# Fitting a minibinder to a DUF2087 domain

The site on this DUF2087 domain-containing protein from Micrococcaceae is largely helical, and it mixes oily side chains with polar and charged ones. A binder must cover nonpolar surface without crowding it, and compensate any polar group it strips of water. The binder here has 67 residues. Every structure and binding outcome below comes from computation, with nothing measured.

Target sequence: MTGDNAIPWQPVMAALANEQVLQVYAARVLGVDGPAFEKELRRLASVGLLTPGTYEPVAGVFDTILVANSAPKAEGIDKFFSSGMLTQLPMNPALRREVLEHLATRLIPEGETLGETDINRLLATVTTDIPTLRRALVDHGLLERNADGSAYRRR

Starting binder: SMSKEEIVEKLLEILLDFFEKLAKNNGNPSFEEFLEKKKSKLDSMLKENGVPGVKDFFKELAKKFSQ

The starting binder, our first working design, has no reliably predicted position on the target, so its contacts are unknown.

## 1. K41G

This candidate removes a lysine side chain from binder helix 2. Where K41G is made, predicted affinity is preserved. G41 makes no consistent contact, which suggests the position lies away from the interface. The swap is not kept.

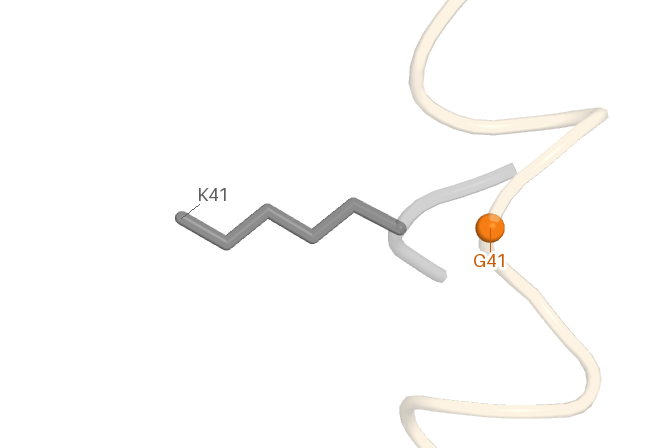
K41G, with no target residue close enough to draw; close-ups show old side chains gray, new ones orange and target residues blue. Throughout, dashed lines are the polar contacts of just the one model drawn; the text follows the consensus of the predictions, so the two can differ.

## 2. K21R and N26R

Two polar residues in binder helix 1, both without known partners, become arginine. The pair is likely a wash for predicted binding. R21 forms a salt bridge with target D63, and R26 hydrogen-bonds to the backbone of target N69. Exposed polar contacts may barely repay the loss of bound water. Neither swap is kept.

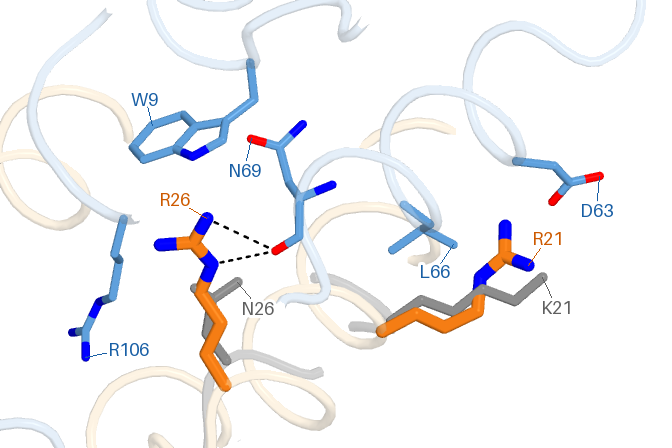
K21R and N26R with target W9, D63, L66, N69 and R106.

## 3. K21E and K55M

Lysines in binder helices 1 and 3, again without known partners, become glutamate and methionine. The computed verdict is that this is probably a worse binder. It settles into no dependable position, so contacts cannot explain the decline. The working design stands.

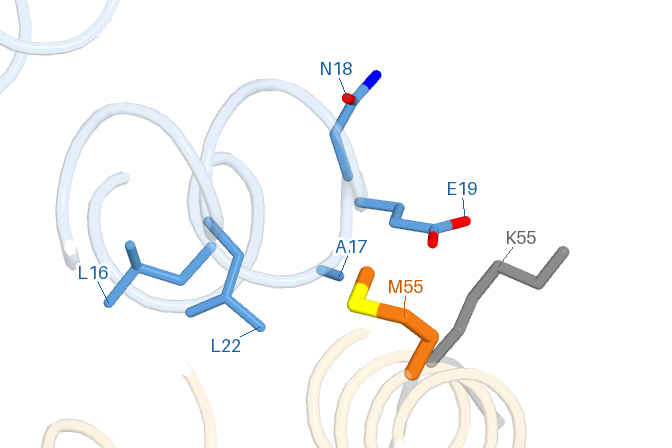
K55M with target L16, A17, N18, E19 and L22.

## 4. F34Y and S66D

This candidate adds a hydroxyl in binder helix 2 and an acid near the end of helix 3, where the original contacts are unknown. The substitutions enhance predicted affinity. Y34 has no regular partner, and D66 only grazes target W9 and Q10. Such sparse contacts explain little, and neither swap can be credited alone. Both enter the working design.

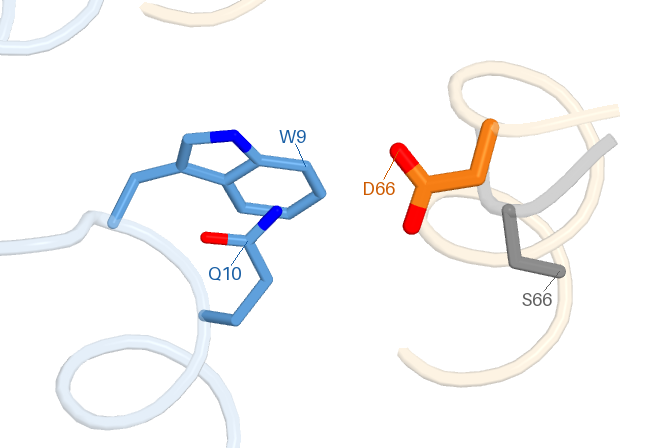
S66D with target W9 and Q10.

## 5. P52T and D66L

Both swaps fall in binder helix 3, where P52 rests against target E19 and D66 brushes target W9 and Q10. With this variant, the binder is expected to hold the target far more loosely. It loses any well-defined placement. Proline's rigidity or aspartate's polarity may matter, but the effects cannot be separated. Both swaps are dropped.

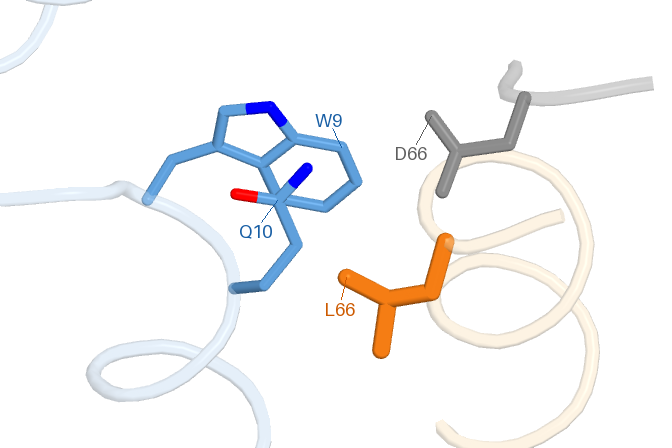
D66L with target W9 and Q10.

## 6. E5Q and L11V

In binder helix 1, E5 has no lasting contact, while L11 sits against target L22, Y25 and A26. Where these swaps are made, modelled affinity climbs. Q5 remains unengaged and V11 keeps all three partners. Binder D66 now packs against target W9 and hydrogen-bonds to Q10. The smaller valine may let the binder seat better, though removing a charge could also contribute. Both carry forward.

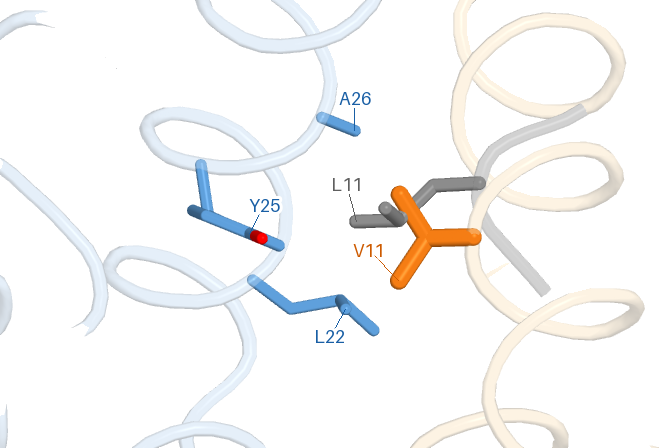
L11V with target L22, Y25 and A26.

## 7. I7A

I7, in binder helix 1, touches target A26, L30 and V32. Trimming it to alanine is likely an improvement in predicted binding. A7 retains A26 and L30, while binder M2 picks up target V32 and binder V8 reaches target Q23. A small, helix-friendly side chain plausibly lets its neighbours approach more closely. This becomes the working design.

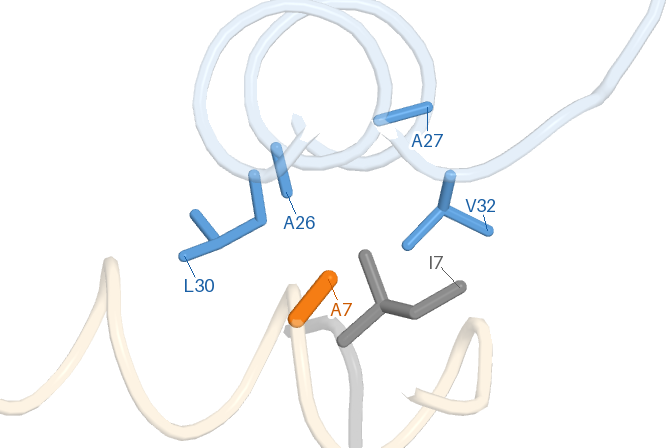
I7A with target A26, A27, L30 and V32.

## 8. A7R and I14R

Arginine replaces two residues in binder helix 1: A7, against target A26 and L30, and I14, against target F62. The prediction marks this as probably a much worse binder. No trustworthy arrangement emerges. Both patches are nonpolar, so a long charged side chain could be costly at either. The candidate is set aside.

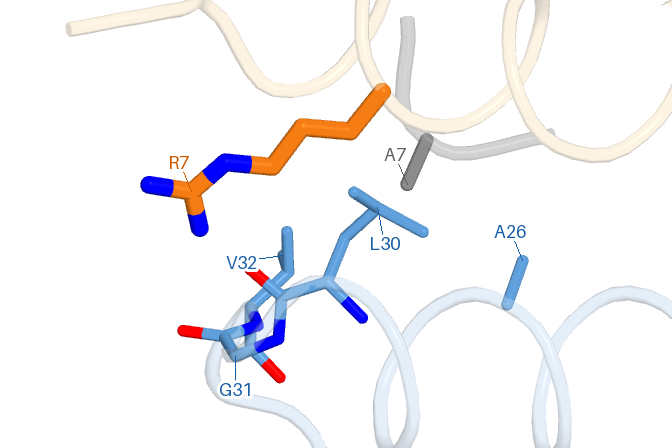
A7R with target A26, L30, G31 and V32.

## 9. P52Q

Binder P52, which contacts target E19 from helix 3, becomes glutamine. The substitution reduces computed affinity. Q52 has no stable partner. Binder L12 gains target L22, K55 forms a salt bridge with target E19, and the F65 backbone hydrogen-bonds to target Q10. However, binder N25 loses its hydrogen bond and packing with target S70, and N26 loses its bond to the target A71 backbone. Changes so widespread suggest that proline helps set the binder's orientation. P52 stays.

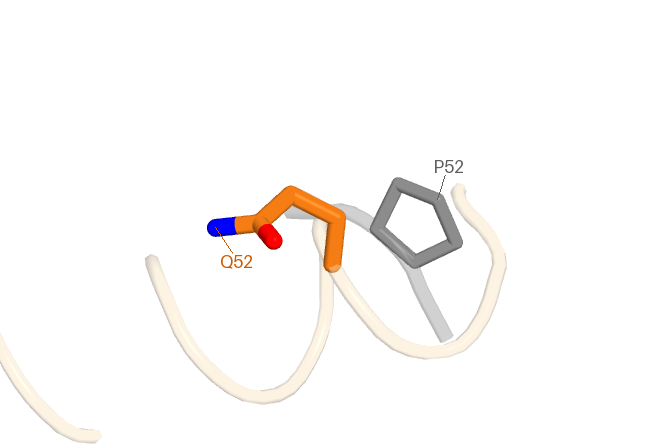
P52Q, with no target residue near enough to be shown.

## 10. F18M and F65V

Binder F18, in helix 1, spans target W9, M13, F62, I65 and L66, and binder F65, in helix 3, also meets W9. With both rings replaced, the binder is predicted to bind far more loosely. The model cannot place it with confidence. Flexible methionine and short valine probably cover this broad hydrophobic patch poorly, though their shares are unknown. Neither is kept.

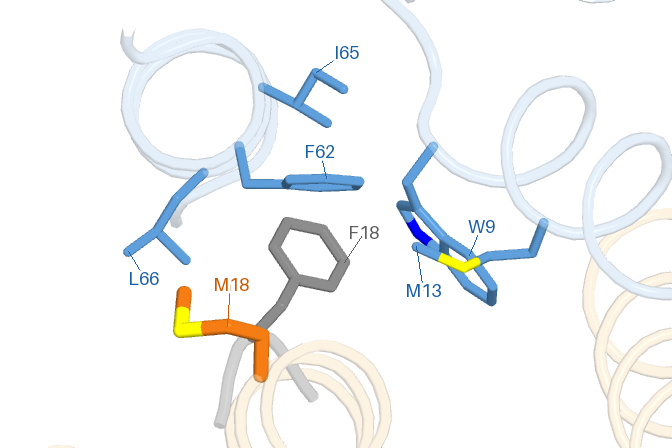
F18M with target W9, M13, F62, I65 and L66.

## 11. L15Y and F19M

In binder helix 1, L15 lies against target M13, L16 and F62, and F19 against target W9 and M13. Where these swaps are made, predicted affinity falls steeply. No convincing binding geometry remains. Tyrosine may crowd the leucine's niche or bury an unpaired hydroxyl, but this candidate cannot assign blame. The working design is unchanged.

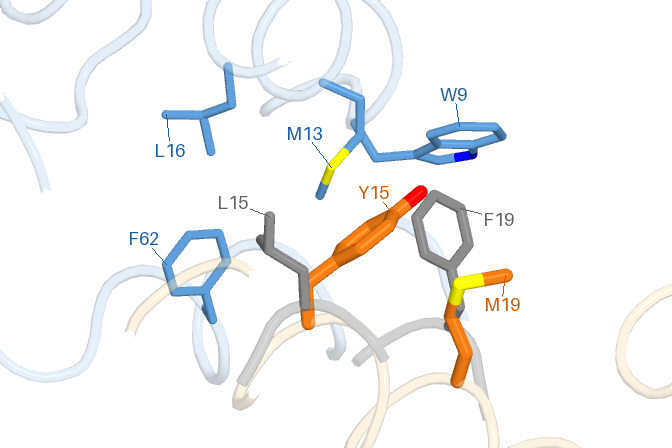
L15Y and F19M with target W9, M13, L16 and F62.

## 12. F58L and A62I

In binder helix 3, F58 makes no persistent target contact and A62 touches target W9. The pair is likely a large improvement in modelled binding. L58 now nestles against target L16 and A17, and I62 reaches M13 as well as W9. Leucine may fit where the ring could not, while isoleucine may fill space that alanine left empty. Both join the working design.

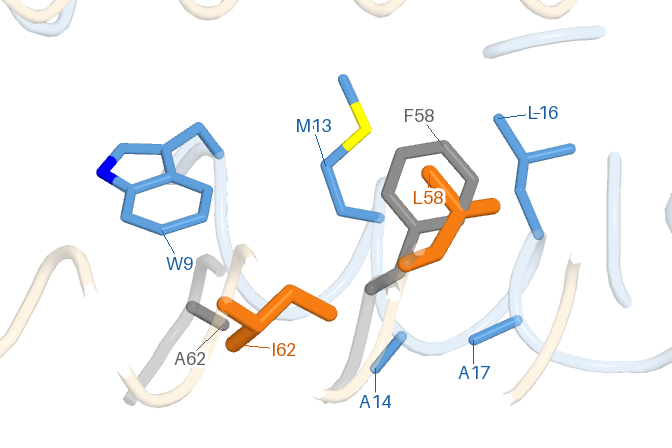
F58L and A62I with target W9, M13, A14, L16 and A17.

## 13. F19V and N25G

Binder F19 contacts target W9 and M13, and binder N25, further along helix 1, hydrogen-bonds to target S70. Computation labels this probably a far worse binder. V19 keeps only M13, G25 hardly reaches S70, and binder K59 loses target A17. Lost packing, the missing hydrogen bond and glycine's weakening of the helix could all contribute. Both swaps are discarded.

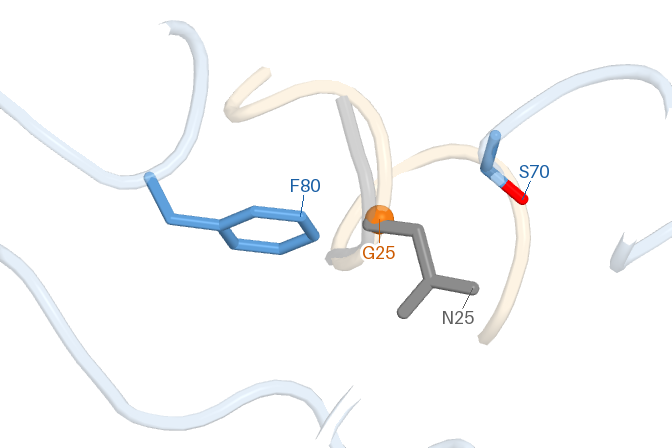
N25G with target S70 and F80.

## 14. F19M and V54A

Binder F19 lies on target W9 and M13, and V54, in binder helix 3, on target L22. The substitutions are about neutral for predicted affinity. M19 keeps both partners, while A54 only skims L22. Binder K55 gains packing with target N18 and E19 and a salt bridge to E19, perhaps offsetting a loss.

Methionine thus seems long enough for position 19. That casts suspicion on L15Y in candidate 11, although the surrounding sequence differs. The working design stays as it is.

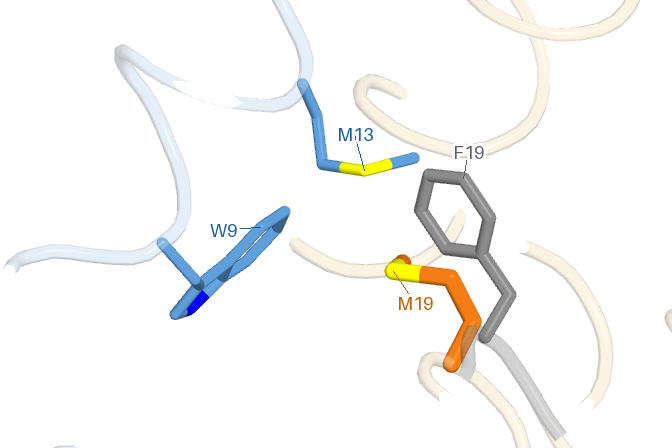
F19M with target W9 and M13.

## 15. L58F and I62L

Binder L58 touches target L16 and A17, and binder I62 touches target W9 and M13. With these swaps, the binder is expected to bind far more loosely. F58 keeps only A17 and L62 only W9. Binder K55 and K59 both lose target A17, although binder V11 and L12 gain target L22. Both new residues are hydrophobic, so the likely problem is shape, which may displace helix 3. Neither is adopted.

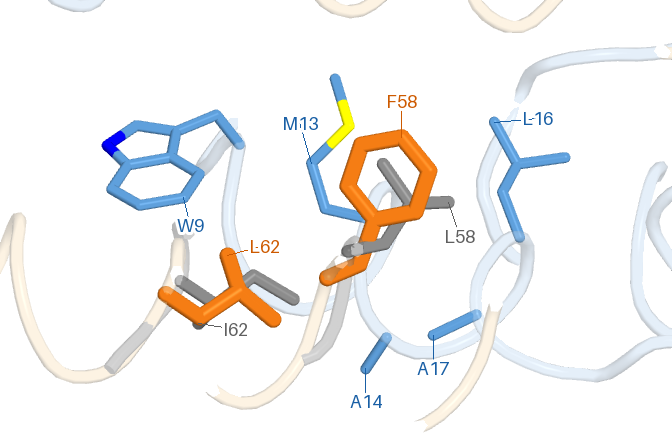
L58F and I62L with target W9, M13, A14, L16 and A17.

## 16. M2L and F18M

M2, in the binder's N-terminal loop, touches target L30 and V32, while binder F18 covers target W9, M13, F62, I65 and L66. Where both are swapped, computed affinity drops sharply. L2 keeps its partners, but M18 holds only F62 and I65. Binder K55 and K59 lose target A17, while binder V11 gains target L22 and D66 gains target W9. As in candidate 10, the missing ring is a plausible cause, though F18M is never tested alone. The candidate is dropped.

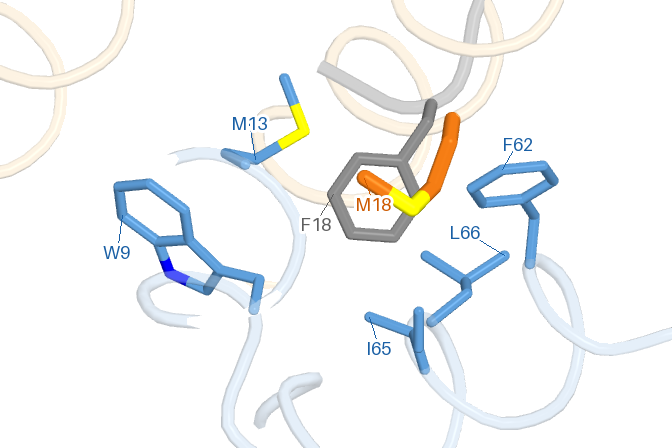
F18M with target W9, M13, F62, I65 and L66.

## The resulting design

Candidate 12 is the best overall, carrying E5Q, I7A, L11V, F34Y, F58L, A62I and S66D. It has a confidently modelled interface and is predicted to bind far better than the start.

Final binder: SMSKQEAVEKVLEILLDFFEKLAKNNGNPSFEEYLEKKKSKLDSMLKENGVPGVKDFLKELIKKFDQ

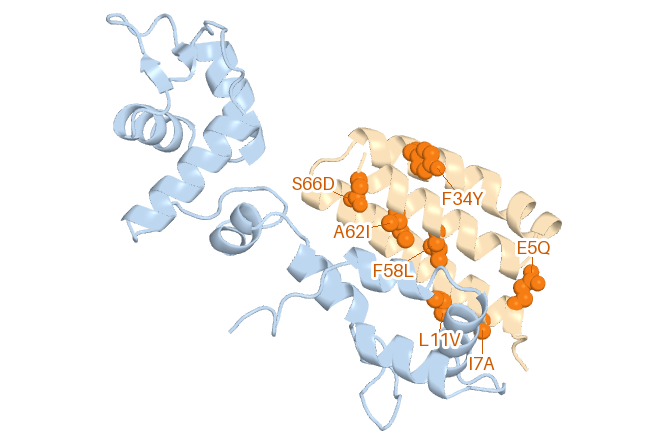
The whole final complex, with the target pale blue, the binder pale orange and side chains that differ from the start as orange spheres.

## What this target wants

The predictions favor a hydrophobic face built from binder helices 1 and 3. At its centre, aromatic F18 and aliphatic I14 and L15 cover the target patch formed by W9, M13, L16, F62, I65 and L66. Binder position 19 appears to need phenylalanine or methionine to span target W9 and M13. From helix 3, the favored pair is L58 against target L16 and A17 with I62 against W9 and M13, while binder F65 also covers W9.

Near target Y25, A26 and L30, the models favor small nonpolar residues, binder A7 and V11. At the edges, they favor keeping binder P52 beside target E19, and binder N25 and N26 hydrogen-bonded to target S70 and the N69 backbone.

The predictions argue against charge on the nonpolar patches, tyrosine at binder position 15, loss of the ring at 18, and combining phenylalanine at 58 with leucine at 62, though each warning rests on paired swaps. An added salt bridge does not ensure a predicted gain, and close-fitting nonpolar side chains look like the better route.